Client: The lone tryptophan of small nuclear ribonucleoprotein E sits on a strand, right where my minibinder is meant to dock.

The target is: MSKKVQKVMVQPINLIFRYLQNRARIQIWLYEQNNLRIEGHIIGFDEYMNLVLDDAQEVHVKNKTKKQLGRILLKGDNITLIQNVAT

The starting binder is: SALERRAEQIERALLETFEETLRQLREEGVPEDRRVLIHVPLKNDGVDVDPRAEIPVEAGGTSFPVLAGSETVIIMASPRQLERFIADLRRQL

Modelled complex:
Amino acid sequence: MSKKVQKVMVQPINLIFRYLQNRARIQIWLYEQNNLRIEGHIIGFDEYMNLVLDDAQEVHVKNKTKKQLGRILLKGDNITLIQNVAT
Amino acid sequence: SALERRAEQIERALLETFEETLRQLREEGVPEDRRVLIHVPLKNDGVDVDPRAEIPVEAGGTSFPVLAGSETVIIMASPRQLERFIADLRRQL
Repeated sequence: MSKKVQKVMVQPINLIFRYLQNRARIQIWLYEQNNLRIEGHIIGFDEYMNLVLDDAQEVHVKNKTKKQLGRILLKGDNITLIQNVAT
Repeated sequence: SALERRAEQIERALLETFEETLRQLREEGVPEDRRVLIHVPLKNDGVDVDPRAEIPVEAGGTSFPVLAGSETVIIMASPRQLERFIADLRRQL
């Protein structure tokens, strides 16, 4: 893997680590899923972007409902977008 | 409106980052189906909007609601996906 590709991958990892340290509430869009989002706090992750989320919620966009999930493992292959939720 | 201006800011930031990232990935020979993590800064430069407002970004055949108050997003996409995202974003701008 070249230095340029490593830089692209490393920069987002540093932001994920910052979210973990700051206990930021994040919202995650799932791959090929436009009606369902996951929210939670990152308490662990690995190099494949598998995330352990705490106080996780299943957010249903069209129905505007939330379902409590507690602590979950979210596989990185299912993630499309991560954004910080403003207070 | 302020929301429309924020939407344009977000879409331009996505487009600029995706174009540069795609160029870099293809220059390095990254496989077209290999998903990578992409950090997109979405800095809000003077637009006063409800930070919880959702801005639908149409890309890749779906709509991704980006929060108007987001200052950054992380996107996982392959070169092939980026090419589709770029085409869709250019059509909207």

How do they meet?

Consultant: All structures and binding effects here come from prediction, not laboratory measurement. The binder's third strand lies against that tryptophan, Trp29, while its fourth pairs backbone to backbone with target Thr80 and Ile82. Its first helix and first strand meet the target's N-terminal region. We compare each mutant with the template, the best design so far.

Client: What is the net effect of changing binder leucine 37 to proline?

Consultant: A large predicted gain in binding, so this becomes the template. On the first strand, leucine rests against target Pro12 and Met49. Proline keeps both and adds Met9. Its compact, rigid ring may fit this hydrophobic patch more snugly.

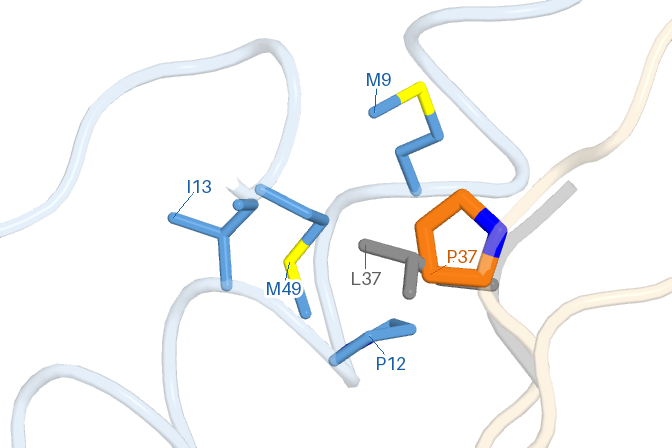
Leucine 37 to proline, with the old side chain gray, the new one orange, and target Met9, Pro12, Ile13 and Met49 blue. Only one of the repeated predictions is pictured each time, with dashes for its possible hydrogen bonds; the description keeps to bonds found in a majority of the models.

Client: Before I order threonine 72 to aspartate, does it hurt binding?

Consultant: No, it is predicted to help, and it joins the template. Either residue on the fourth strand touches target Leu15. Elsewhere, binder Gln24 reaches target Met9, and binder His39 loses a hydrogen bond to target Gln11. The negative charge might suit nearby target Arg18, but the contacts don't clearly explain the gain.

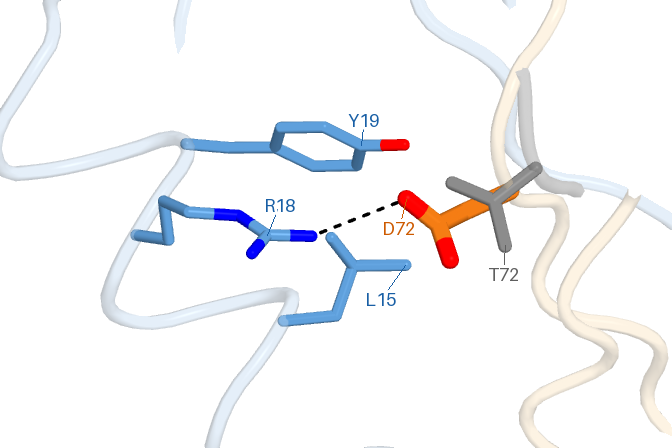
Threonine 72 to aspartate, with target Leu15, Arg18 and Tyr19.

Client: Will a mutant with threonine 21 to tyrosine, glycine 69 to serine and isoleucine 74 to phenylalanine bind worse?

Consultant: Yes, worse in the prediction, so the template stays. Tyr21 on the first helix meets target Val8, and loop residue Ser69 grazes target Ala86. On the fourth strand, Phe74 keeps the backbone pairing but trades packing against target Ile82 for Tyr19. The ring may be too bulky there, though any of the changes could be responsible.

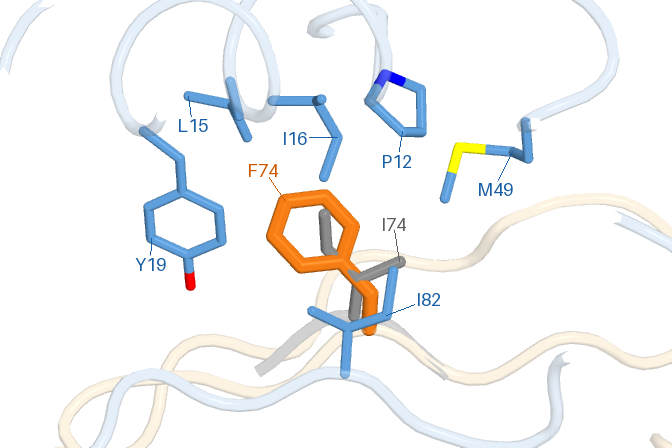
Isoleucine 74 to phenylalanine, among target Pro12, Leu15, Ile16, Tyr19 and Ile82.

Client: Do arginine 35 to proline, proline 65 to glutamine and valine 66 to isoleucine make a stronger binder?

Consultant: Yes, stronger as modelled, and all three carry forward. The binder shifts position. In the loop, Pro35 gives up arginine's hydrogen bonds to the backbone of target Asp77 and Ile79. On the third strand, Gln65 retains proline's contacts with target Trp29 and Gln83, while Ile66 settles onto target Leu81, which valine only skims. Fuller packing and a more regular strand without proline are both plausible reasons, but neither is isolated.

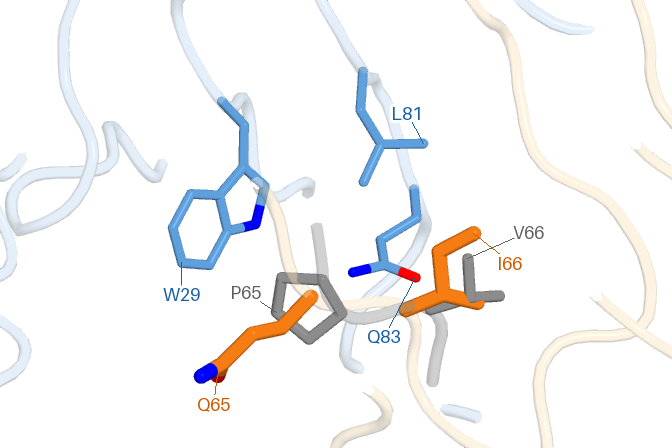
Proline 65 to glutamine and valine 66 to isoleucine, with target Trp29, Leu81 and Gln83.

Client: What does glutamate 28 to aspartate do overall?

Consultant: No net effect is predicted, and the template stands. Glu28, on the first helix, hydrogen-bonds to target Ser2 and leans on Val5. The shorter aspartate holds neither steadily, suggesting that these contacts contribute little.

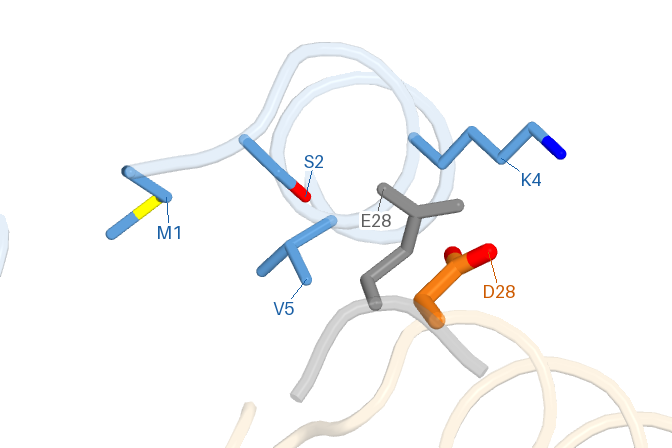
Glutamate 28 to aspartate, near target Ser2, Lys4 and Val5.

Client: Before phenylalanine 64 to arginine goes on my order sheet, does it hurt?

Consultant: Yes, predicted binding suffers, so Phe64 stays. From the third strand, its ring spans target Trp29, Thr80 and Leu81, whereas arginine retains only Trp29. A flexible, charged side chain probably covers this largely nonpolar surface less well.

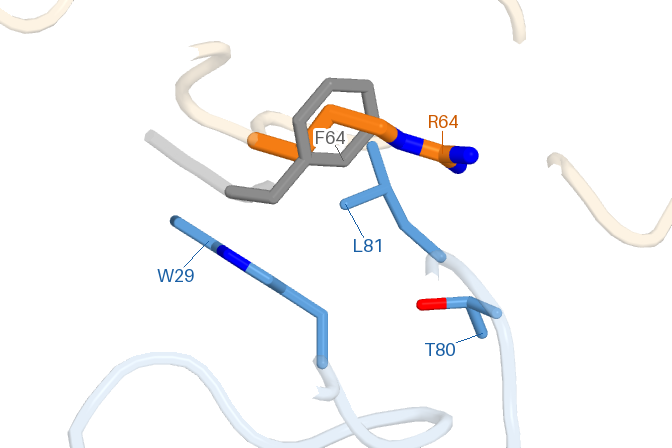
Phenylalanine 64 to arginine, beside target Trp29, Thr80 and Leu81.

Client: Is the isoleucine 66 to serine mutant going to bind worse?

Consultant: Yes, far worse by prediction, and it is dropped. Serine exchanges packing against target Leu81 for a hydrogen bond to Arg37. The binder moves, and its Phe64 leaves target Trp29 and Thr80. A hydrophobic side chain at 66 seems to keep the third strand seated.

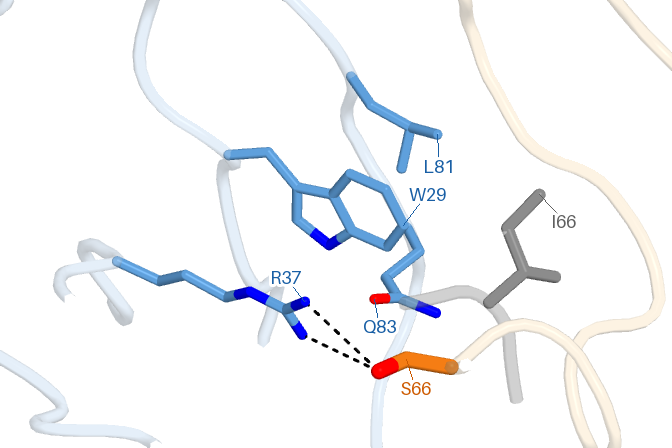
Isoleucine 66 to serine, with target Trp29, Arg37, Leu81 and Gln83.

Client: Is a mutant with threonine 62 to glutamate, glutamine 65 to arginine and isoleucine 74 to alanine stronger than the template?

Consultant: No, it is computed to be weaker and is set aside. On the third strand, Glu62 adds a hydrogen bond to the backbone of target Glu32, and the backbone of Arg65 adds one to target Trp29. Ala74 still holds target Ile82 but cannot reach Pro12, Leu15 or Ile16. That lost hydrophobic cover may outweigh the new bonds, though the changes come together.

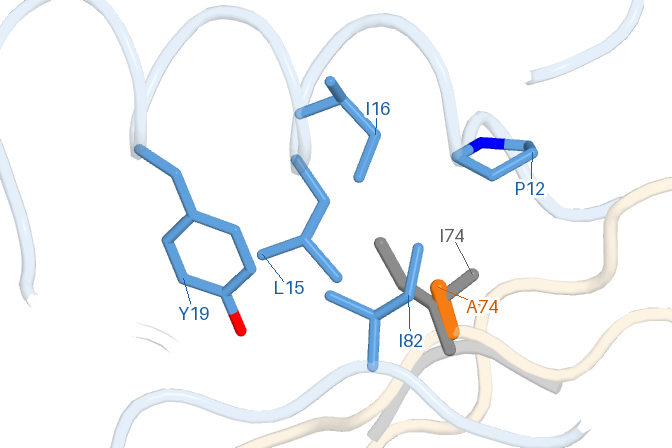
Isoleucine 74 to alanine, with target Pro12, Leu15, Ile16 and Ile82.

Client: What is the net result of proline 37 to alanine, glutamine 81 to valine and phenylalanine 85 to tyrosine?

Consultant: A loss in predicted binding, so none is kept. Ala37 still meets target Pro12 and Met49, and adds Met9. On the binder's second helix, Gln81 and Phe85 both lie against target Tyr31, while their replacements make no lasting contact. Uncovering that tyrosine could be the cost, as could losing proline's rigidity.

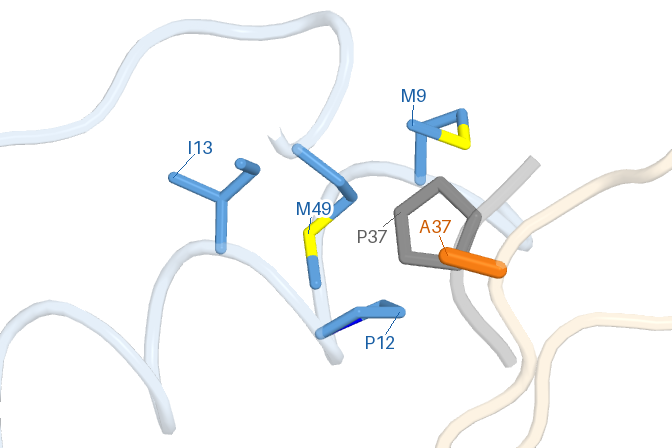
Proline 37 to alanine, near target Met9, Pro12, Ile13 and Met49.

Client: If I order proline 37 to isoleucine, glutamine 65 to valine and glutamine 81 to serine, will binding suffer?

Consultant: Yes, severely in the prediction, and the template is unchanged. Ile37 and Val65 keep the partners of the residues they replace. Ser81 lets go of target Tyr31, as does binder Phe85, and binder Ile74 loses its packing with target Ile82. Tyr31 is again less covered, but the contacts don't fully account for so large a drop.

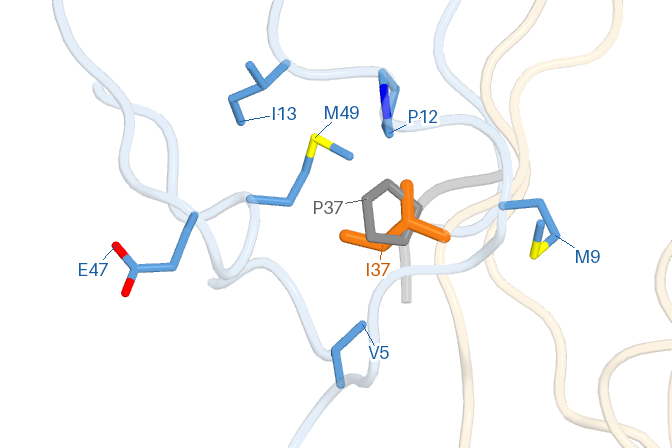
Proline 37 to isoleucine, with target Met9, Pro12, Ile13 and Met49.

Client: Will serine 70 to glutamine make binding worse?

Consultant: No, it is expected to be about equal, and Ser70 remains. This loop position swaps a hydrogen bond to target Gln83 for packing against the same residue. Either polar side chain appears acceptable.

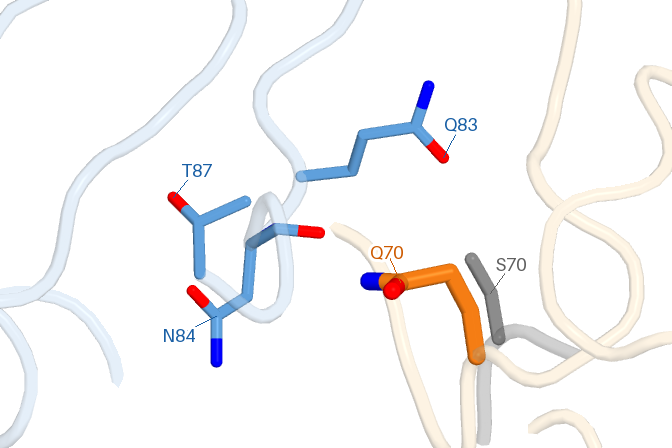
Serine 70 to glutamine, beside target Gln83, Asn84 and Thr87.

Client: Do proline 35 to asparagine, glutamate 54 to tyrosine and glutamine 65 to tyrosine strengthen binding?

Consultant: No, the mutant is modelled as equivalent, so the template holds. Asn35 hydrogen-bonds to target Asp77, which proline only brushes. On the second strand, Glu54 hardly reaches target Arg37, while Tyr54 bonds to target Gln27 and rests on Trp29. Tyr65 keeps glutamine's contacts. However, binder Phe64 leaves target Trp29, Thr80 and Leu81, so gains and losses may cancel.

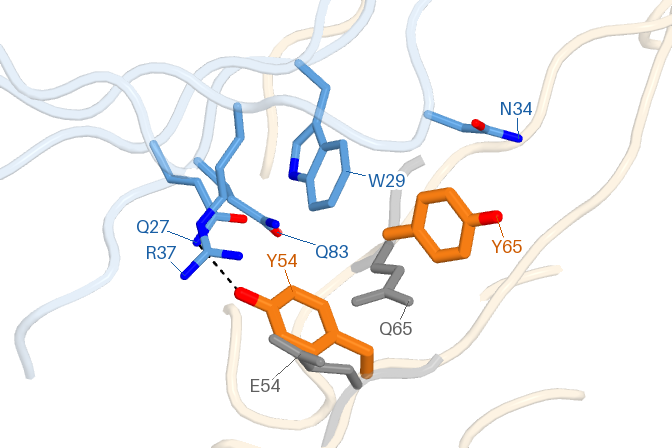
Glutamine 65 to tyrosine and glutamate 54 to tyrosine, with target Gln27, Trp29, Arg37 and Gln83.

Client: What is the net effect of leucine 67 to proline?

Consultant: A large predicted loss, so Leu67 stays. On the third strand, its backbone hydrogen-bonds to target Gln83, and it lies against both Gln83 and Val85. Proline loses the bond and Val85, and binder Gln65 also loses its backbone bond to Gln83. Proline has no amide hydrogen to donate and probably distorts this stretch of strand.

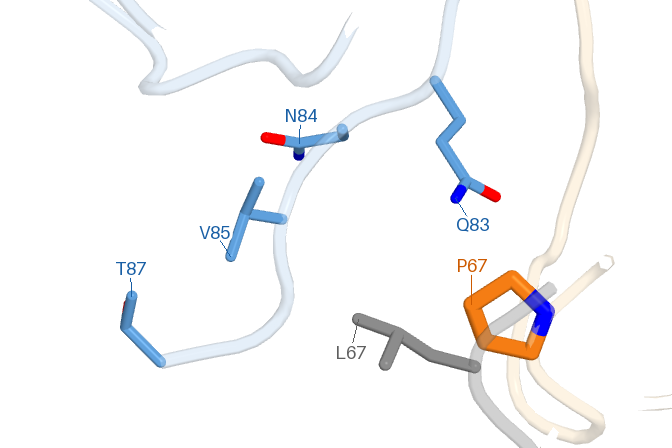
Leucine 67 to proline, with target Gln83, Asn84 and Val85.

Client: Before I add glutamine 24 to arginine to the order, does it do any harm?

Consultant: No, it is essentially neutral in the prediction, and the template keeps glutamine. From the first helix, Gln24 only skims target Lys4, Val5 and Val8, and arginine just grazes Val8. So marginal a position probably has little influence.

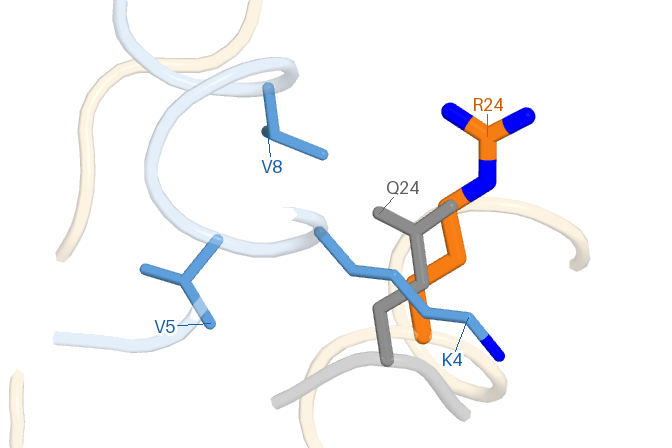
Glutamine 24 to arginine, near target Lys4, Val5 and Val8.

Client: Will a mutant with valine 36 to leucine, phenylalanine 64 to aspartate and isoleucine 66 to proline bind worse?

Consultant: Yes, it is predicted to be far worse and is discarded. It cannot be placed reliably on the target, so its contacts are unknown. In the template, Val36 on the first strand has no stable target partner, while Phe64 and Ile66 together cover target Trp29, Thr80 and Leu81. A charge and a proline there could plausibly spoil both the packing and the strand.

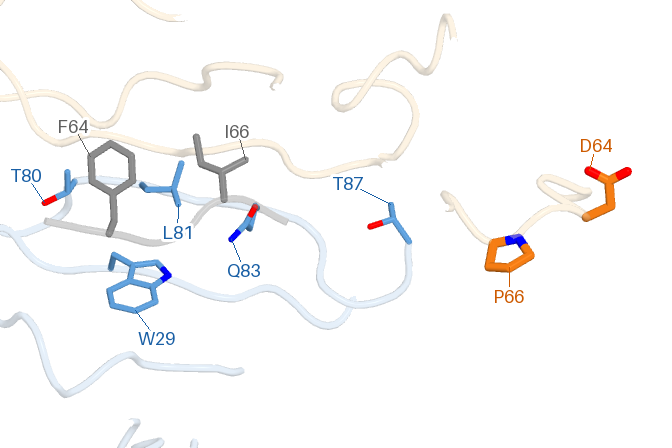
Phenylalanine 64 to aspartate and isoleucine 66 to proline, overlaid on the template's pose beside target Trp29, Thr80 and Leu81.

Client: Is binding stronger with threonine 62 to isoleucine, glutamine 65 to phenylalanine and isoleucine 75 to leucine?

Consultant: No, weaker as computed, so these are not adopted. Ile62 gives up threonine's contact with target Tyr31 and only brushes Thr80. Phe65 keeps glutamine's partners, and Leu75 on the fourth strand touches target Thr80 as well as Leu81. Meanwhile, binder Ile66 comes off Leu81 and binder Phe85 off Tyr31. Those losses may matter, but no single change can be blamed.

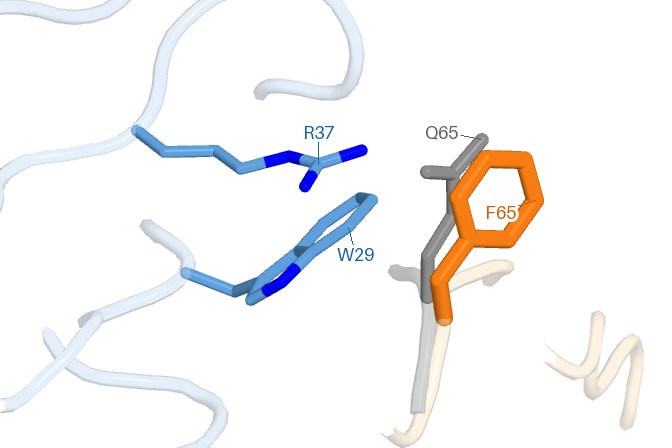
Glutamine 65 to phenylalanine, beside target Trp29 and Arg37.

Client: What is the overall effect of glutamine 24 to lysine, glutamine 65 to tryptophan and phenylalanine 85 to tryptophan?

Consultant: A net loss in modelled binding, leaving the template as it is. Lys24 settles against target Val8, and Trp65 extends beyond target Trp29 to Arg37 and Val61. Yet Trp85 lacks phenylalanine's contact with target Tyr31, and binder Thr62, Met76 and Gln81 lose theirs too. The added packing apparently fails to compensate.

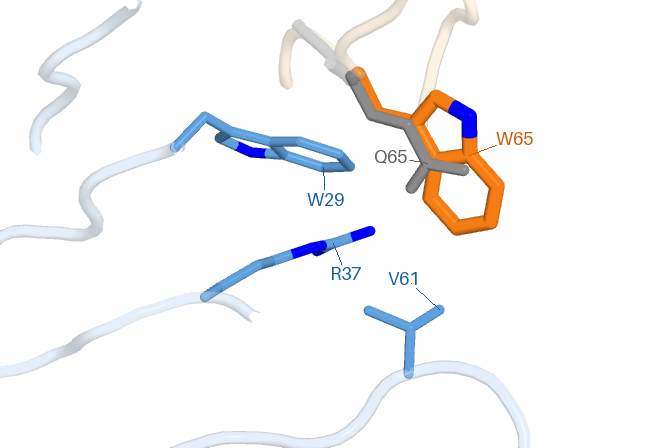
Glutamine 65 to tryptophan, with target Trp29, Arg37 and Val61.

Client: Which design comes out best?

Consultant: The one carrying Pro35, Pro37, Gln65, Ile66 and Asp72. Its predicted binding is far better than the start's, and its interface is modelled with confidence.

Its sequence is: SALERRAEQIERALLETFEETLRQLREEGVPEDRPVPIHVPLKNDGVDVDPRAEIPVEAGGTSFQILAGSEDVIIMASPRQLERFIADLRRQL

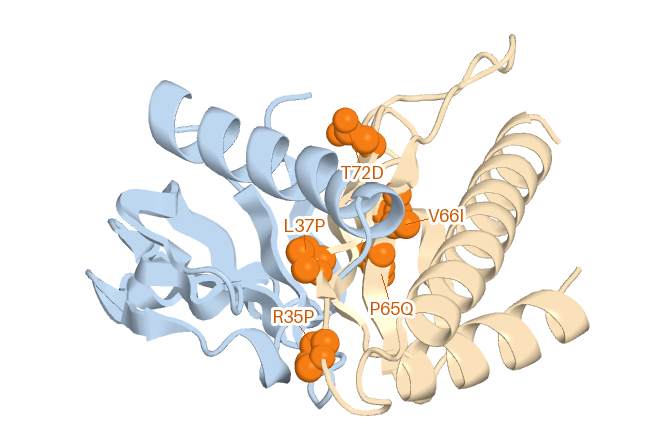
The whole final complex, with the target pale blue, the binder pale orange, and side chains that differ from the start as orange spheres.

Client: So what does this target want from a binder?

Consultant: The predictions favor backbone hydrogen bonds flanked by hydrophobic packing. Binder Ile74 and Met76 pair with target Ile82 and Thr80, while the backbone at binder positions 65 and 67 bonds to target Gln83.

Around those bonds, they favor an aromatic residue at binder position 64 over target Trp29, a branched hydrophobic one at 66 against target Leu81, isoleucine at 74 against the target's helix, and proline at 37 beside target Pro12 and Met49. Aspartate is preferred to threonine at 72. Binder Thr62, Gln81 and Phe85 seem worth keeping around target Tyr31, although that evidence, like the case for Ile74, comes from combined changes.

Binder positions 24, 28 and 70 look tolerant. The predictions argue against a charge at 64, a small polar residue at 66 and proline at 67, and more tentatively against proline at 66 or a much larger or smaller side chain at 74.